Designing a nanobody against a Mycoplasma DUF1934 protein

The target was a DUF1934 domain-containing protein from Mycoplasma: MQLEFKSIVLSNGNEFITQYTSSYTEDTEDEYIVLKFQDNKNKLQTIKISQNKVFIQDDLQLFELQYKKYCLIHYLVQNNHINFYTYLKQLLIDRNEIKIQYDLVDNLTNKTILASVEVNIKTN

The starting nanobody, numbered sequentially rather than by an antibody scheme, was: QVQLVESGGGLVRTGGSLRLSCAASGSGVGIFLLKWYRQAPGLQREWIATIQRGEPPTYASSVEGRFTGSRENEETVYLYLNNLEPEDTAVYYCEVIVIAFFQSYWGQGTQVTVSS

All structures and binding outcomes here were computed predictions, and none was measured in an experiment.

1. The first candidate changed valine 29 to isoleucine in CDR1 and glycine 54 to serine in CDR2, and was predicted to bind better than the start. Ile29 rested on target Phe16, as valine had. Gly54 had only grazed target Asn107, whereas Ser54 hydrogen-bonded to both Asp106 and Asn107. Binder Arg53 gained a salt bridge to target Asp106, although binder Leu33 loosened from target Ile82. The new polar contacts probably helped, but the edits were not tested separately. Both were carried forward in the reference, the best design so far.

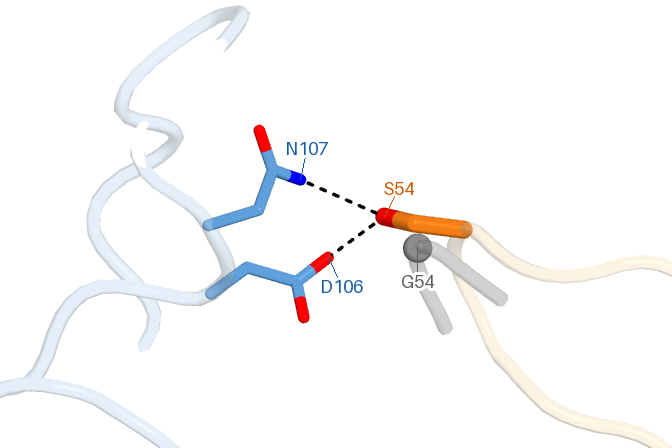
Glycine 54 to serine, with the old residue gray, the new one orange, and target Asp106 and Asn107 blue. Each close-up shows one of several predicted models, with close polar atoms joined by dashes; some don't hold up in repeat predictions, and the text doesn't count them.

2. Changing phenylalanine 32 to proline and lysine 35 to proline, both in CDR1, was predicted to destabilize the complex severely. Phe32 had covered target Ile82 and Leu114, and Lys35 had hydrogen-bonded to target Asn80. The candidate could not be placed reliably on the target. Proline restricts the backbone and lacks an amide hydrogen, so these edits may have distorted CDR1 as well.

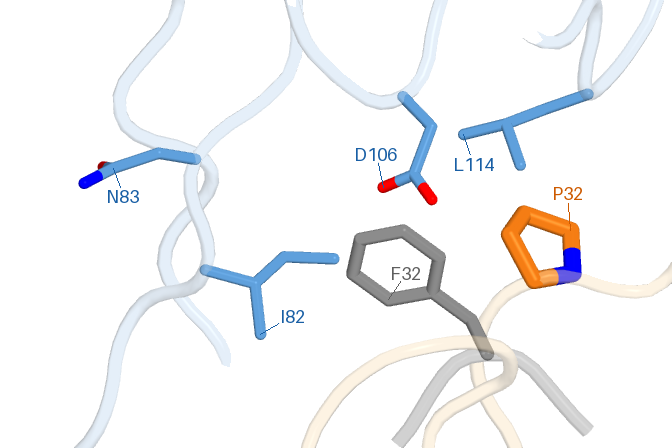
Phenylalanine 32 to proline, near target Ile82 and Leu114.

3. With glycine 28 to glutamine in CDR1 and serine 54 to glutamine, predicted binding was far worse. The backbone at binder position 28 kept its hydrogen bond to target Asn14 but lost the one to Asn12. Gln54 bonded to target Asp106 but not Asn107, and binder Arg53 stopped packing against Asp106. The longer side chains may have fitted these polar sites poorly.

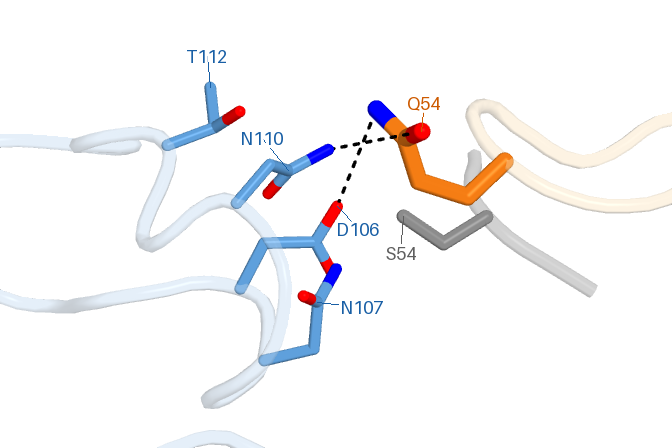
Serine 54 to glutamine, beside target Asp106 and Asn107.

4. This candidate combined glycine 28 to lysine with glutamate 95 to isoleucine in CDR3, and was predicted to bind much worse. No dependable binding geometry emerged. Isoleucine's side chain could not replace the hydrogen bond from Glu95 to target Asn80, and lysine may have hindered the backbone's approach to target Asn12 and Asn14.

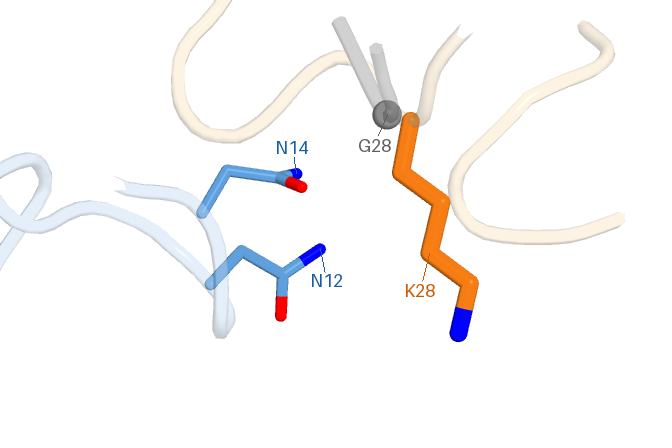
Glycine 28 to lysine, with target Asn12 and Asn14.

5. Returning serine 54 to glycine while changing phenylalanine 101 to tyrosine in CDR3 was predicted to destabilize the complex greatly. Gly54 reached target Asn107 through a backbone hydrogen bond, but target Asp106 lost both its bond to the serine and its packing with binder Arg53. Tyr101 lay against target Phe16, as phenylalanine had, and binder Ile29 gained a backbone bond to target Asn12. The cost could have come from the losses around Asp106 or from bringing a hydroxyl to a nonpolar contact.

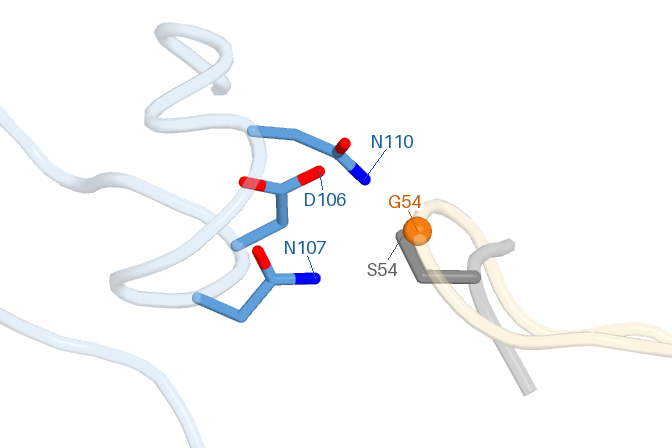
Serine 54 to glycine, near target Asp106, Asn107 and Asn110.

6. The edits phenylalanine 32 to tryptophan and, in CDR3, alanine 100 to isoleucine made predicted binding far worse. Phe32 had fitted against target Ile82 and Leu114, while Ala100 had just brushed target Val9 and Ser11. Either larger replacement might have crowded its site, but the modelled complex was too uncertain to show this.

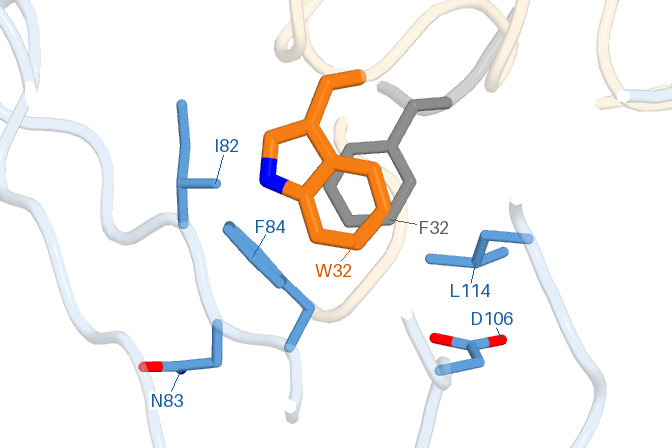
Phenylalanine 32 to tryptophan, with target Ile82, Phe84 and Leu114.

7. A candidate carrying glycine 30 to leucine in CDR1 and phenylalanine 101 to leucine was predicted to bind much worse. Its position on the target was unresolved. Gly30 had made little contact with target Asn12, but its flexibility may have served the loop. Leucine at 101 also removed the aromatic ring that had met target Phe16.

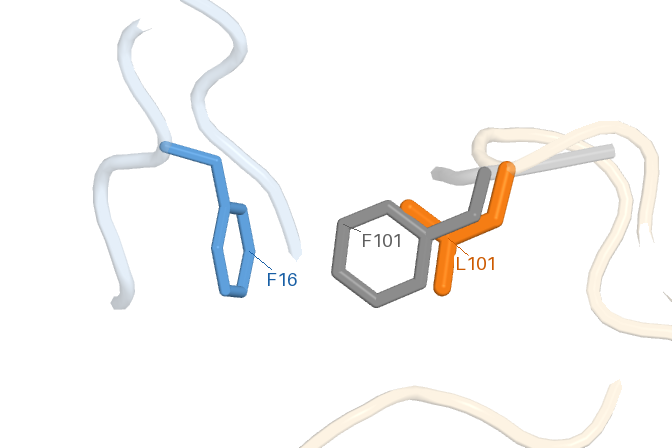
Phenylalanine 101 to leucine, overlaid on the reference pose beside target Phe16.

8. Changing leucine 33 to methionine in CDR1 and alanine 100 to proline was predicted to stabilize the complex. Met33 packed against target Ile82, which leucine had only skimmed. Pro100 turned alanine's marginal contacts into packing on target Val9, Ser11 and Phe16. Elsewhere, binder Ile29 gained a backbone bond to target Asn12, and binder Phe101 reached target Val9. Binder Phe102 traded target Phe63 for Ile82, while binder Ile99 left target Phe84. Flexible methionine plausibly followed the surface better, and proline may have held CDR3 in a useful shape. This candidate became the reference.

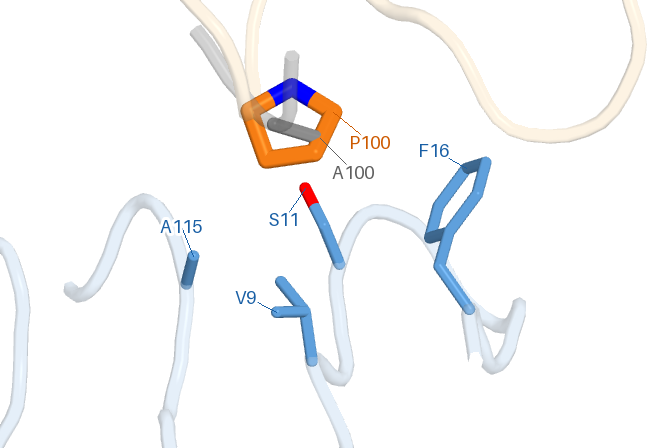
Alanine 100 to proline, with target Val9, Ser11 and Phe16.

9. Predicted binding became far worse with phenylalanine 32 to serine and, in CDR3, glutamine 103 to serine. No reliable arrangement of the two proteins was found. Gln103 had scarcely touched target Val77, so the likelier cause lay at position 32, where a small polar serine would be poor cover for the target's hydrophobic Ile82 and Leu114.

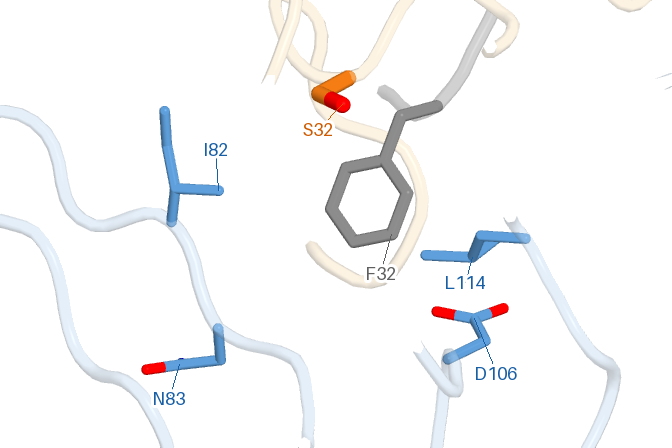
Phenylalanine 32 to serine, near target Ile82 and Leu114.

10. The next candidate changed phenylalanine 32 to methionine and, in CDR3, serine 104 to asparagine, and was predicted to bind better. Met32 kept the contact with target Leu114 but gave up Ile82. Asn104 leaned on target Gln78, as serine had, and the binder's framework residue Glu74 gained a hydrogen bond to target Asn12. Methionine preserved a hydrophobic side chain, but the contacts at the edited positions did not readily explain the gain. Both edits joined the reference.

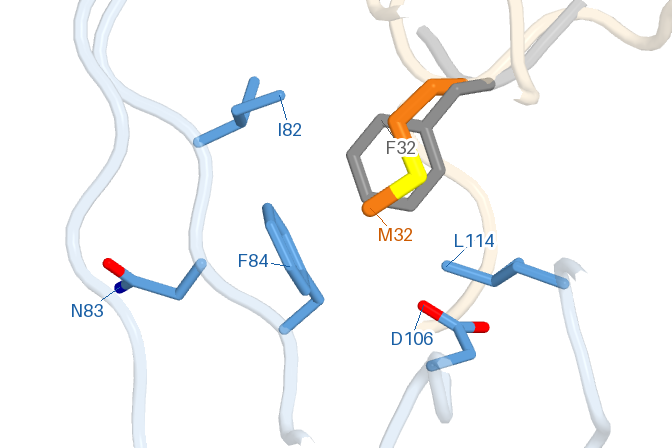
Phenylalanine 32 to methionine, with target Ile82, Phe84 and Leu114.

11. Together, serine 54 to aspartate and proline 100 to alanine were predicted to destabilize the complex sharply. The new contacts could not be established. By now Ser54 only brushed target Asp106 and Asn107, but a negative charge there could have repelled Asp106. Alanine also removed the ring that had packed on target Val9, Ser11 and Phe16.

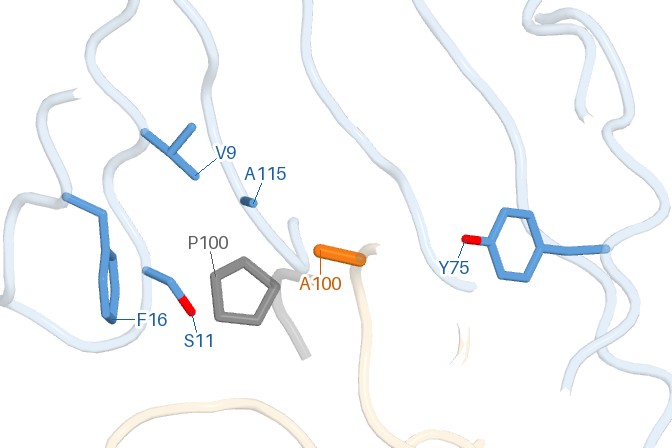
Proline 100 to alanine, overlaid on the reference pose near target Val9, Ser11 and Phe16.

12. With lysine 35 to glutamine and, in CDR3, phenylalanine 102 to methionine, the nanobody was predicted to bind far worse. Lys35 had hydrogen-bonded to target Asn80, and Phe102 had sat among target Tyr75, Ile82, Phe84 and Leu104. The candidate had no trustworthy placement. Methionine may have filled that hydrophobic cluster less well than a flat ring, and glutamine may have fallen short of Asn80.

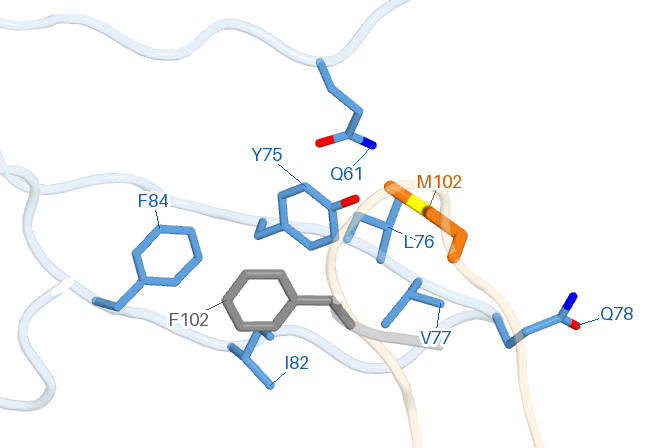
Phenylalanine 102 to methionine, overlaid on the reference pose among target Tyr75, Val77, Ile82 and Phe84.

13. Pairing isoleucine 97 to glutamine in CDR3 with phenylalanine 102 to methionine made predicted binding much worse. Ile97 had packed against target Val77, Asn80 and Ile82, a largely nonpolar surface that probably suited an amide poorly. The geometry was again uncertain. Two losses involving Met102 suggested that the aromatic ring mattered, though each included another edit.

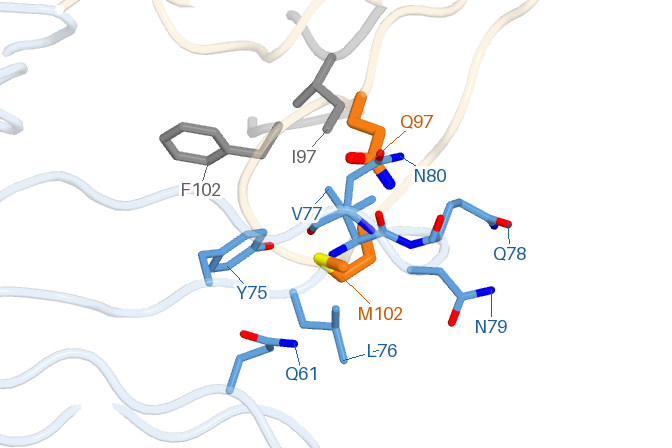
Phenylalanine 102 to methionine and isoleucine 97 to glutamine, overlaid on the reference pose near target Tyr75, Val77 and Asn80.

14. This candidate changed glycine 28 to serine and returned methionine 32 to phenylalanine, and was predicted to bind worse. Phe32 regained target Ile82 alongside Leu114. However, Ser28 rested on target Asn14 without the backbone hydrogen bond that Gly28 now made to target Ser11, and binder Glu74 lost its bond to target Asn12. The lost hydrogen bonds may have outweighed the recovered packing.

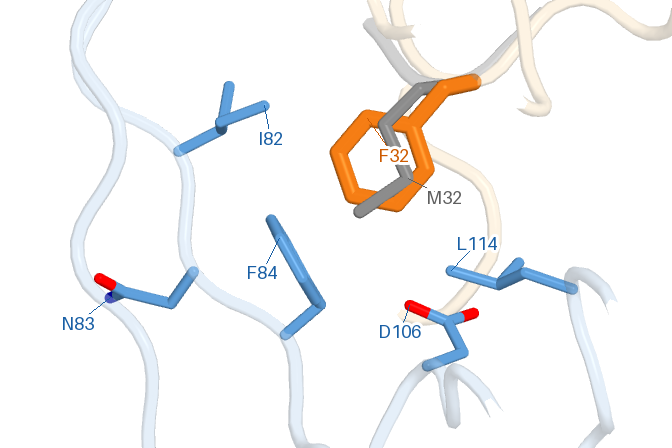
Methionine 32 to phenylalanine, with target Ile82, Phe84 and Leu114.

15. Changing isoleucine 29 to aspartate and serine 54 to threonine was predicted to destabilize the complex greatly. Asp29 kept the backbone bond to target Asn12, and Thr54, like serine, only grazed the target loop around Asp106. Binder Lys35 gained packing on target Asn80, and binder Asn104 a hydrogen bond to target Gln78. Against that, binder Gly28 lost its bond to target Ser11, and binder Glu74 came away from target Asn12. The new charge at 29 may have unsettled this edge of the interface.

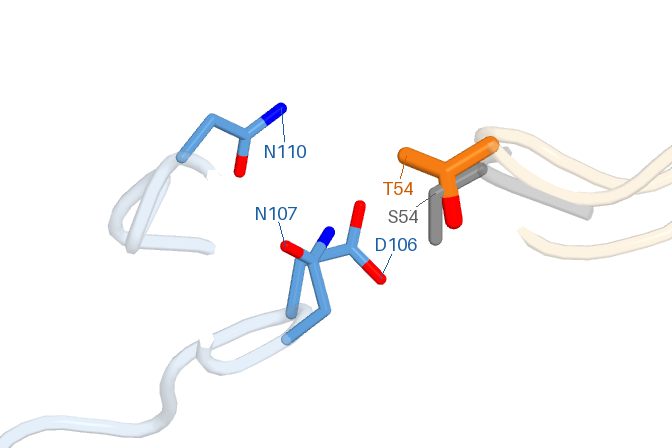
Serine 54 to threonine, beside target Asp106, Asn107 and Asn110.

16. A candidate with arginine 53 to lysine in CDR2 and proline 100 to alanine was predicted to bind far worse. It yielded no convincing bound structure. Arg53 had formed a salt bridge with target Asp106 and packed against both it and Leu114. Lysine kept the charge but lacked arginine's reach and flat tip. Losing proline's fit against target Val9, Ser11 and Phe16 was an equally plausible cause, as in candidate 11.

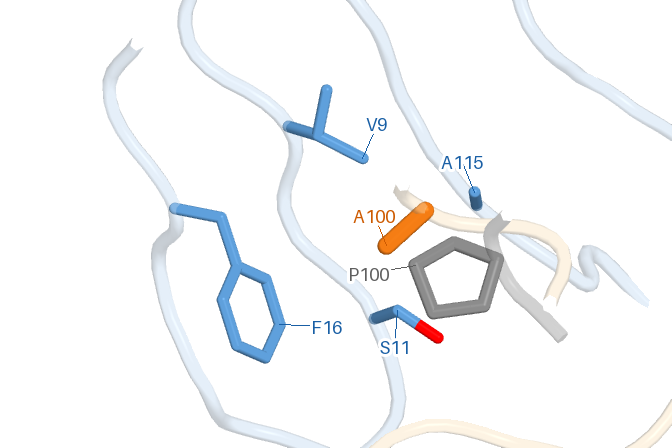
Proline 100 to alanine, with target Val9, Ser11, Phe16 and Ala115.

17. The edits lysine 35 to leucine and asparagine 104 to tyrosine left predicted binding much worse. Leucine's side chain could not supply lysine's hydrogen bond to target Asn80, and tyrosine may have been too bulky for asparagine's place against target Gln78. The candidate's placement was too doubtful to distinguish these explanations.

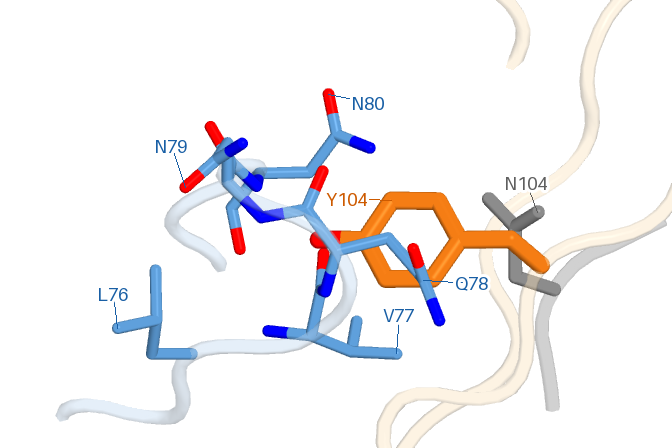
Asparagine 104 to tyrosine, overlaid on the reference pose near target Val77, Gln78 and Asn80.

The best design overall was candidate 10, predicted to bind far better than the start. It carried Ile29, Met32, Met33, Ser54, Pro100 and Asn104, and its sequence was: QVQLVESGGGLVRTGGSLRLSCAASGSGIGIMMLKWYRQAPGLQREWIATIQRSEPPTYASSVEGRFTGSRENEETVYLYLNNLEPEDTAVYYCEVIVIPFFQNYWGQGTQVTVSS

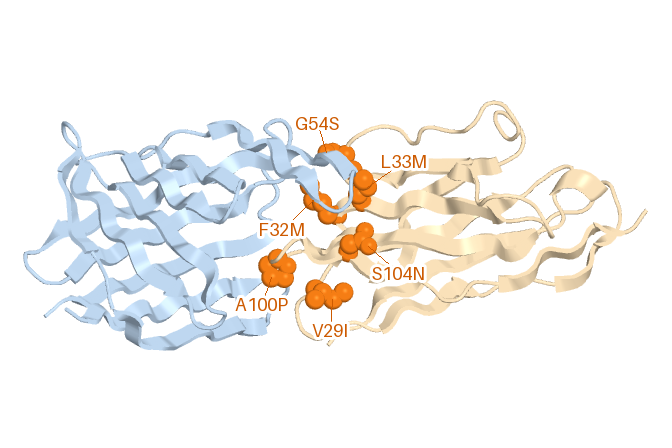
The final complex, with the target pale blue, the binder pale orange, and side chains that differ from the start as orange spheres.

Because edits came in pairs, preferences at single positions remained inferences. The predictions favored a hydrophobic core built largely from CDR3. An aromatic Phe102 sat among target Tyr75, Ile82, Phe84 and Leu104, an aliphatic Ile97 covered target Val77 and Ile82, and a rigid Pro100 and aromatic Phe101 met target Val9 and Phe16. Binder Met33 added nonpolar contact on target Ile82, as binder Met32 and Ile99 did on target Leu114.

Around that core, the predictions favored polar partners: binder Arg53 for target Asp106, with a small neutral serine beside it at 54, binder Lys35 and Glu95 for target Asn80, and a compact Asn104 for target Gln78. The backbone of binder Gly28 and Ile29, helped by Glu74, held target Ser11 and Asn12. The predictions disfavored candidates that replaced the binder's glycines at 28 or 30, put aspartate at 29 or 54, placed proline, serine or tryptophan at 32, gave up Lys35, Arg53 or Glu95, or altered the rings at 100 to 102.